Student: The target is a bacterial polymerase nucleotidyl transferase domain-containing protein.

Target sequence: MADASGILVWNTREPLRGLTPEQFELALREKLRGRVKEAWLFGSWGSKNFGRDSDVDLLLVVQTEKSFLERARDFFDVMDLALEMDLLVYTPDEFNSLTDNPSPGFWTSVVASMKRVV

Starting minibinder: GVTLEPGEDPATAIIRFTIEPPGEDEEKDVVLFARRRPDNPDATDPEAQLAFNAVIAEYGASDSLFESFKEARRLARENGYRLSKIVIQ

In silico complex, binder last:
């Protein structure tokens, strides 16, 4: 017997603000043009688990003399591309140090899931 | 886990969680402040990113921190707040 109260509640969250993943990657590349050495999406994006409740996890490689804490301020416009974004900004030396022989746990997981977009 | 409790000001809330910093046996407490969200529920949360980067600078990136911070941001959003600043202990 079908229960009349079995109507599904639709999740309307739009983590990419209505863009497809391919459109999002294009928009991201355009925003980052000339501003970064590399850009990597990681987490659920790279592990093919990205869905309506996901956040975008983005790592940028930027040659900069700014302190770690000040780097994200240059990229608030990039963060606006997604509903919610976790942004990490490292120099090339920092990135290579963290990813060439990654520590168990977080950095191993980042390396396993990351997908280059710049 | 991550908890949210009202602040002294009704427009504010306090979010707490613990992390296990890399290379340490002792858990550390993180306290974040949140303020009532503006009318645009789709606005990005750049102040939360600054809080995130401050905790990473202090403790290093880890699964515990990353997962707890994402939950804190989700909890704040679900309760009508946004993260606004940090207190690291």
């Amino acid at each position: 017997m079908a229960d009349a109260s079995g109507i599904l509640v639709w999740n309307t969250r739009e983590p990419l603000r209505g863009l497809t993943p391919e459109q999002f990657e294009l928009a991201l590349r355009e925003k980052l043009r000339g501003r970064v050495k590399e850009a990597w999406l990681f987490g659920s994006w790279g592990s093919k688990n990205f869905g309506r409740d996901s956040d975008v996890d983005l790592l940028l490689v930027v040659q900069t003399e700014k302190s770690f804490l000040e780097r994200a301020r240059d990229f608030f416009d990039v963060m606006d591309l997604a509903l919610e974004m976790d942004l990490l900004v490292y120099t090339p030396d920092e990135f290579n140090s963290l990813t060439d022989n990654p520590s168990p746990g977080f950095w191993t997981s980042v390396v396993a899931s990351m997908k280059r977009v710049v | 886990g991550v908890t949210l409790e009202p602040g002294e000001d009704p427009a504010t809330a306090i979010i707490r969680f613990t992390i296990e910093p890399p290379g340490e046996d002792e858990e550390k407490d993180v306290v974040l402040f949140a303020r009532r969200r503006p009318d645009n529920p789709d606005a990005t949360d750049p102040e939360a990113q600054l809080a995130f980067n401050a905790v990473i600078a202090e403790y290093g990136a880890s699964d515990s921190l990353f997962e707890s911070f994402k939950e804190a941001r989700r909890l704040a959003r679900e309760n009508g707040y946004r993260l606004s600043k940090i207190v690291i202990q």

All structures and effects on binding here are computed, reflecting how a structure prediction model judges the interface, and none is measured.

What happens with the binder swaps Q49M, D63P and K70R?

Tutor: This mutant is a far poorer predicted binder than the start, which remains our reference. In the reference, Q49 on binder helix 1 hydrogen-bonds to the backbone of target L87. On helix 2, D63 bonds to the backbone of target F106, and K70 forms salt bridges with target D57 and D86. The mutant has no reliable pose. Methionine and proline cannot replace those polar side chains, which may contribute.

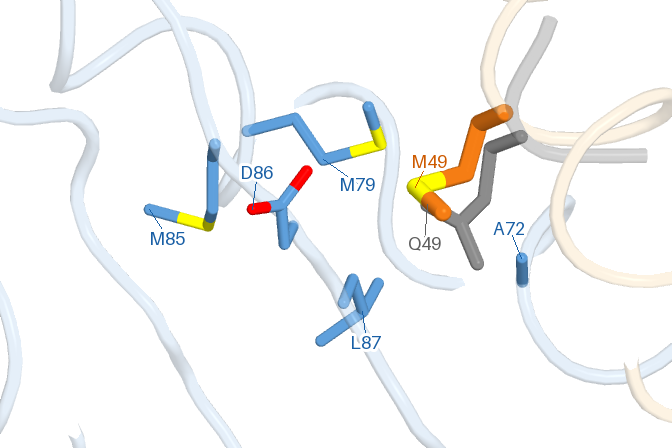
Q49M beside target M79, D86 and L87, with the old side chain gray, the new one orange and target residues blue. Each close-up shows one of several predicted models, with close polar atoms joined by dashes; the description keeps to bonds found in a majority of the models.

Student: What about F52N, N53E and F66M?

Tutor: They are predicted to be strongly deleterious. The binder docks differently: its position 52 moves from target L88 to L69, and E53 only grazes target F68, where N53 was packed. Binder F66 lay against target F42, D57, D86 and F106, whereas M66 meets L88, F106 and W107. Losing two aromatic rings may unseat the original arrangement.

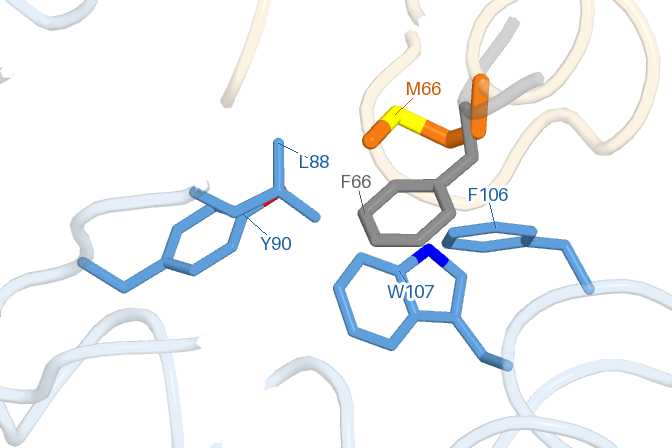
F66M near target L88, F106 and W107, with the old binder laid onto the new pose.

Student: And T44S, F52L and A61P?

Tutor: That gives a better predicted binder and a new reference. In the binder's loops, S44 keeps threonine's hydrogen bond to target D80, and P61, like alanine, rests against target F106 and W107. Binder position 52 shifts from target L88 to D86. Proline might steady its loop, but the contacts don't clearly explain the gain.

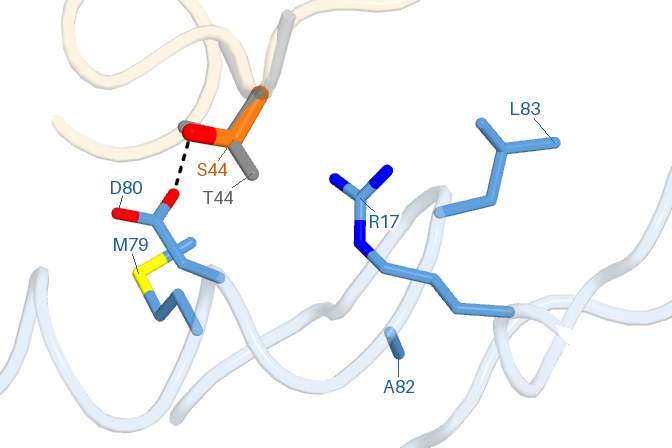
T44S with target R17, D80 and L83.

Student: How do E20K, Q49I and L52H fare?

Tutor: They are predicted to be neutral, so the reference stays. Binder position 20 has no steady target contact. I49 loses glutamine's bond to the target L87 backbone, but binder N53 picks one up. H52 gains a hydrogen bond to target D86, while binder K70 loses its salt bridge there. These trades may cancel.

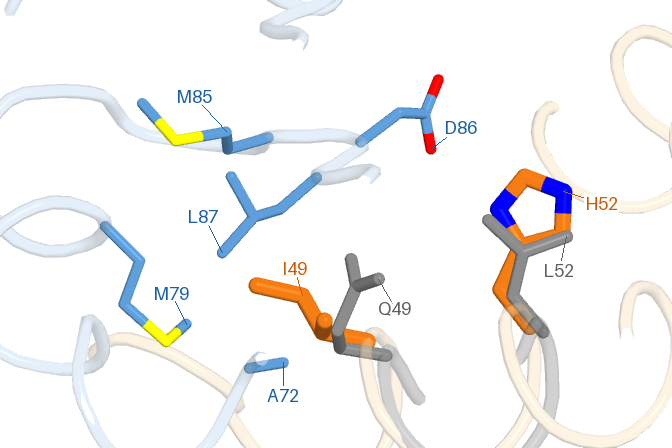
Q49I and L52H with target M79, D86 and L87.

Student: What do L50F, I56K, F69V and R73Q do?

Tutor: They make a much poorer predicted binder, with no dependable pose. In the reference, binder L50 lies against target R73 and F76, and I56 against target F68, while binder F69 hardly reaches the target. The binder's own R73, on helix 2, forms salt bridges with target D55, E84 and D86. Removing its charge from that acidic patch is one plausible cause.

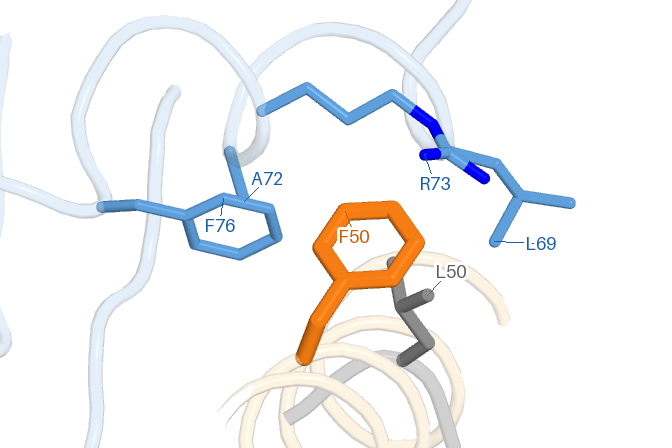
L50F with target L69, R73 and F76.

Student: Suppose the swaps are P61W, F66I and K70Y.

Tutor: The predicted effect is severely deleterious, and the mutant cannot be placed with confidence. Binder P61 and F66 both contacted target F106, and K70 paired with target D57 and D86. Reshaping the hydrophobic contacts while removing a positive charge may disrupt both regions.

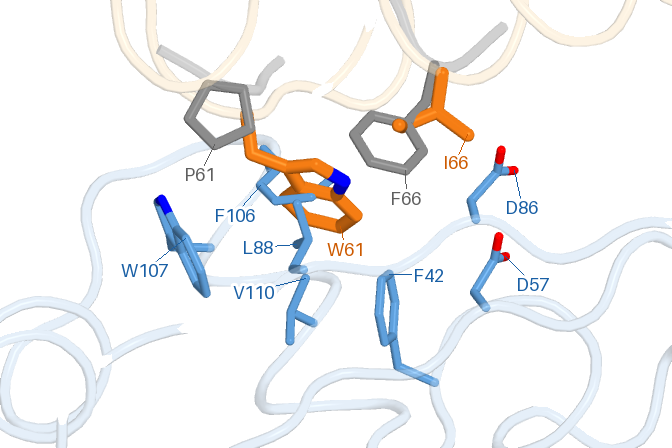
P61W and F66I laid onto the earlier pose, near target L88, F106 and W107.

Student: What about L52K, A54T and R73Q?

Tutor: This is a far poorer predicted binder, again without a trustworthy pose. Binder L52 touched target D86, and A54, on helix 1, only brushed target L69. The recurring R73Q is a suspect, since glutamine cannot form salt bridges, and a new lysine at 52 does not rescue the mutant.

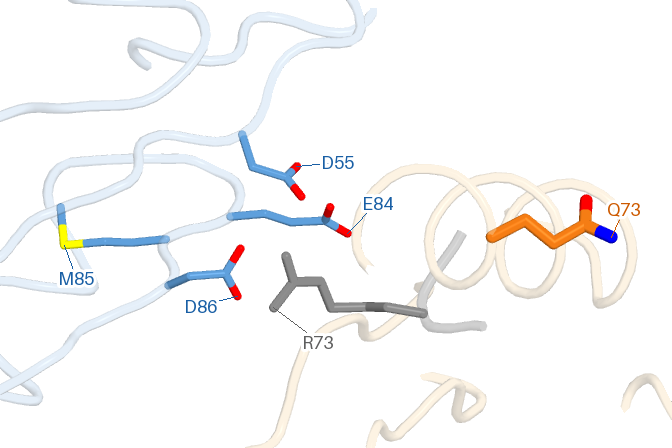
R73Q laid onto the earlier pose, near target D55, E84 and D86.

Student: And D42L, N53Q and I56L?

Tutor: They are predicted to be deleterious. Binder loop position 42 skims target R17 and L83 before and after. Binder positions 53 and 56 both stay against target F68, and the longer glutamine also reaches target A72. These contacts leave the decline unexplained.

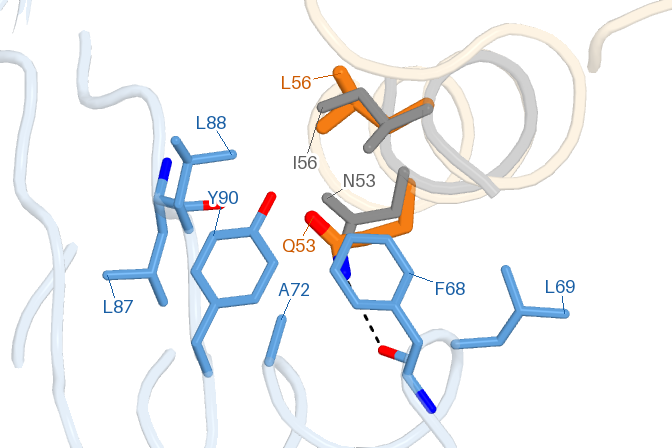
N53Q and I56L with target F68, A72 and L87.

Student: How does the mutant with A54G, D63L and R73D compare?

Tutor: It is a much poorer predicted binder. Binder G54, like alanine, scarcely meets target L69, and L63 packs more closely on target G105 and F106. But D73 loses arginine's salt bridges and puts a negative charge beside target E84. Turning attraction into repulsion probably outweighs the added packing, and glycine may also loosen helix 1.

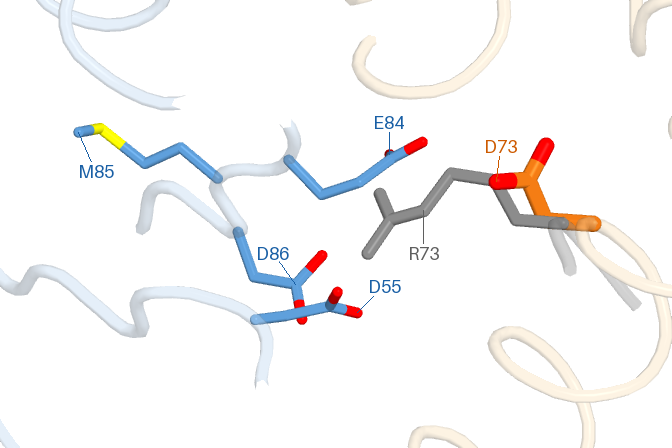
R73D with target D55, E84 and D86.

Student: What comes of Q49I, A57D, Y81F and L83V?

Tutor: The set is predicted to be beneficial and becomes the reference. Binder I49 sits against target M79 and D86, and the bond to the target L87 backbone again passes to binder N53. On helix 1, binder D57 touches target F68 as well as L69, alanine's partner. Binder strand positions 81 and 83 make no lasting target contact. Q49I also appeared in the neutral mutant, so it cannot simply take the credit.

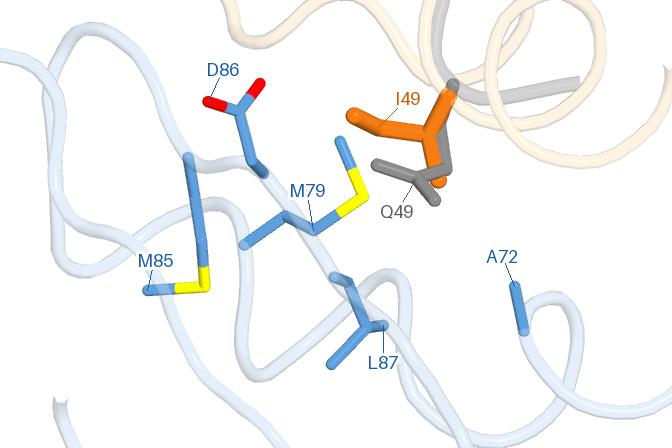
Q49I with target M79, D86 and L87.

Student: What about D42N, K70N and R77F?

Tutor: A far poorer predicted binder results, and its pose is uncertain. In this reference, binder D42 makes a backbone hydrogen bond with target R17, K70 only grazes target D55, and R77 on helix 2 pairs with target E84. Removing two positive charges probably suits that acidic surface badly.

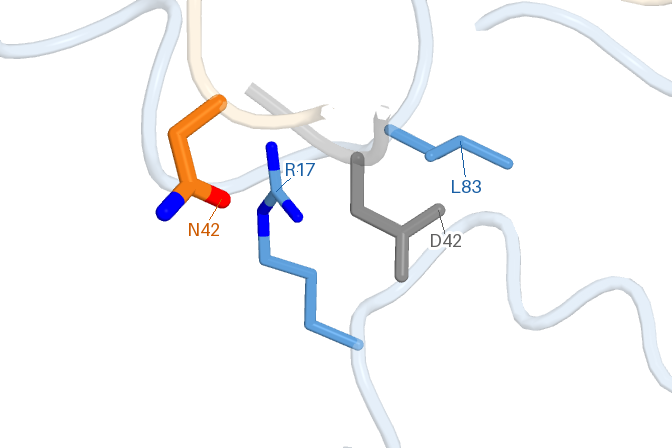
D42N laid onto the earlier pose, near target R17 and L83.

Student: And A11D, E24L and L52H?

Tutor: This mutant is a better predicted binder and takes over as the reference. Binder H52 hydrogen-bonds to target D86, where leucine only packed, and a polar donor plausibly suits a carboxylate better. Binder D63 and F66 also gain packing against target F106 and F42, respectively. Still, L52H was in the neutral mutant too, and binder loop positions 11 and 24 could matter despite having no steady target contact.

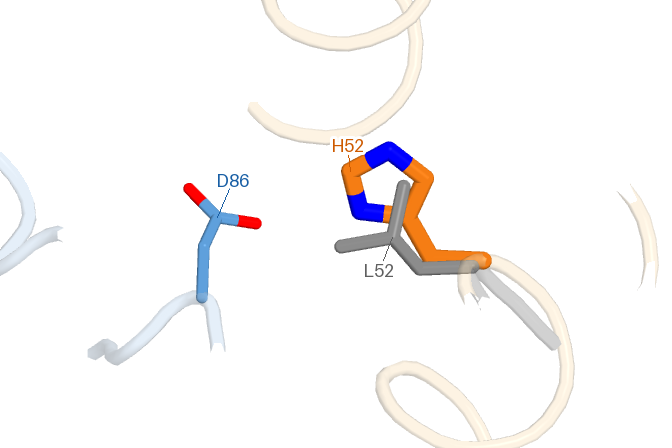
L52H with target D86.

Student: How do A54G, I56L and R73K turn out?

Tutor: They are predicted to be highly deleterious. Binder K73 keeps salt bridges to target D55 and D86 but loses E84, L56 only brushes target F68, and position 54 stays peripheral. The hydrogen bonds from binder H52 and N53 disappear as well. Charge alone may be insufficient at 73, where arginine's broad tip can span more of the acidic patch.

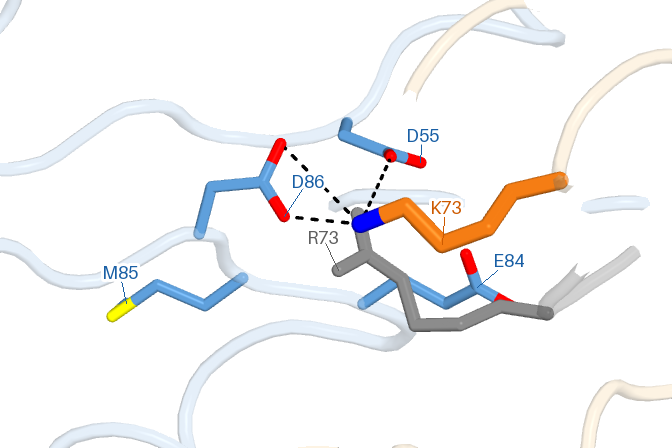
R73K with target D55, E84 and D86.

Student: What happens with H52A, N53F, A54V and P61V?

Tutor: Together they give a much poorer predicted binder. Binder F53 spreads across target F68, L69, A72, L87 and L88, V54 settles against target L69, and V61 keeps proline's partners. Yet A52 and F53 give up the hydrogen bonds to target D86 and the L87 backbone. Extra hydrophobic contact seems a poor substitute for them.

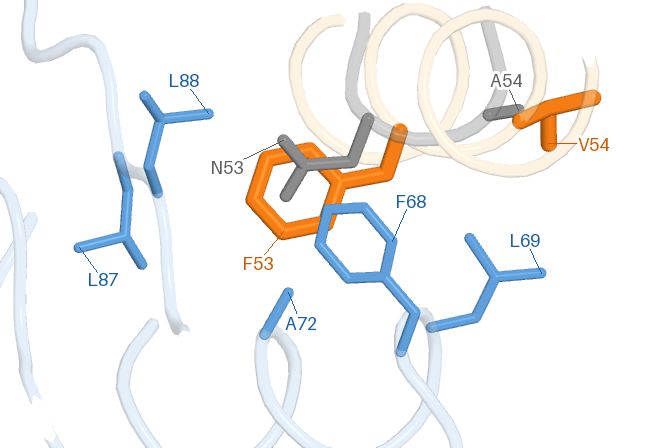
N53F and A54V with target F68, L69 and L87.

Student: And with D42E, P61L and F66L?

Tutor: The prediction is strongly deleterious, with no convincing pose. In the reference, binder D42 engages target R17 and L83, P61 meets target F106 and W107, and F66 nestles among target F42, D86, L88 and F106. Leucine may fill that space less well than a flat ring, as might methionine and isoleucine earlier.

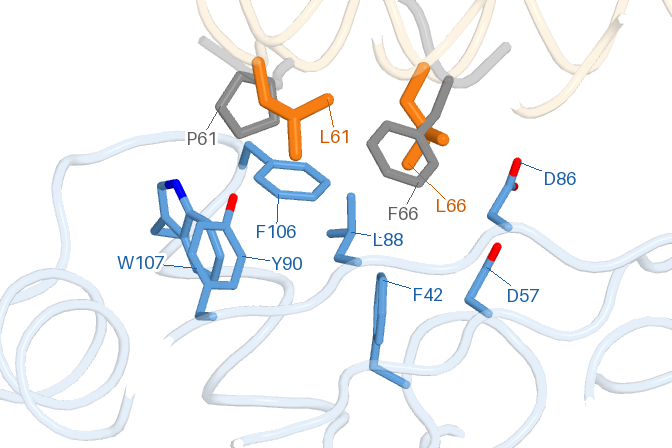
F66L and P61L with target F42, L88, F106 and W107.

Student: What about I49F, A54I and R73Y?

Tutor: That mutant is a far poorer predicted binder, and its placement is unreliable. Binder I49 rested on target M79 and A54 lay just beside target L69, so larger side chains could crowd helix 1. Tyrosine also lacks the charge behind binder R73's salt bridges.

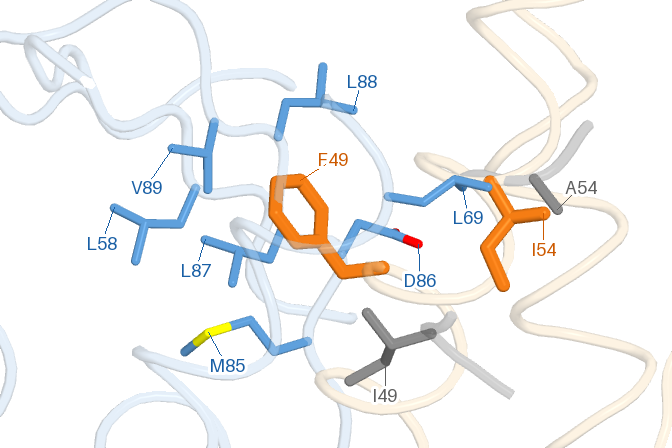
I49F and A54I laid onto the earlier pose, near target L69, M85 and L87.

Student: How about L50F, S62A, D63H and R73F?

Tutor: These are predicted to be very deleterious, leaving no credible pose. Binder L50 packed against target R73 and F76, while D63 and, faintly, loop residue S62 touched target F106. Losing the binder's arginine at the acidic patch is again a likely contributor, though the swaps cannot be separated.

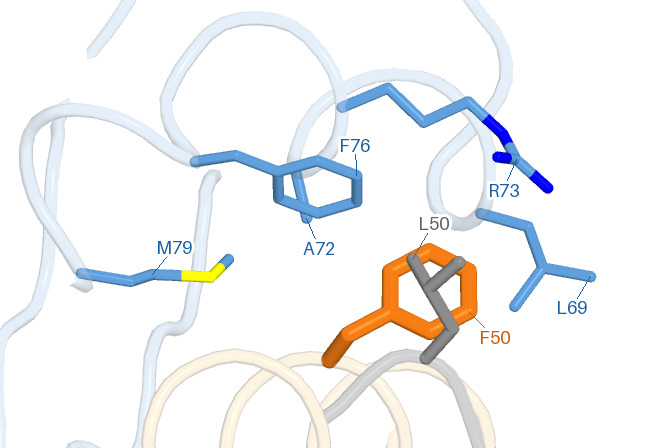
L50F laid onto the earlier pose, near target R73, F76 and M79.

Student: Which design is best overall?

Tutor: The current reference, a far better predicted binder than the start, with a confidently modelled interface. It carries A11D, E24L, T44S, Q49I, F52H, A57D, A61P, Y81F and L83V.

Its sequence: GVTLEPGEDPDTAIIRFTIEPPGLDEEKDVVLFARRRPDNPDASDPEAILAHNAVIDEYGPSDSLFESFKEARRLARENGFRVSKIVIQ

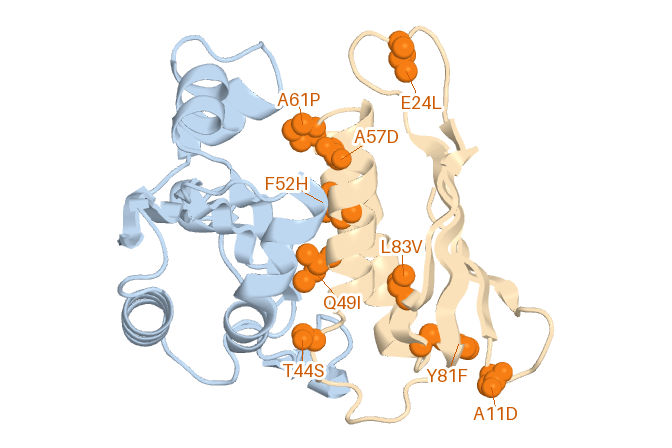
The final complex, with the target pale blue, the binder pale orange and side chains that differ from the start as orange spheres.

Student: So what does this target want from a binder?

Tutor: The swaps always came in groups, so each preference is an inference. The predictions favor positive charge along binder helix 2, with K70, R73 and R77 facing target D55, D57, E84 and D86. Every mutant lacking binder R73 fares much worse, even with lysine there.

They also favor an aromatic ring at binder 66, against target F42, L88 and F106, and a compact proline at 61, against target F106 and W107. On helix 1, aliphatic I49, L50 and I56 cover target M79, F76 and F68, while polar H52 and N53 hydrogen-bond to target D86 and the L87 backbone. Binder loop residues D42 and S44 add bonds to target R17 and D80.

The predictions argue against removing or reversing helix 2's positive charges, replacing the ring at binder 66, adding bulk at 50, 54 or 61, and trading the hydrogen bonds at 52 and 53 for hydrophobic packing.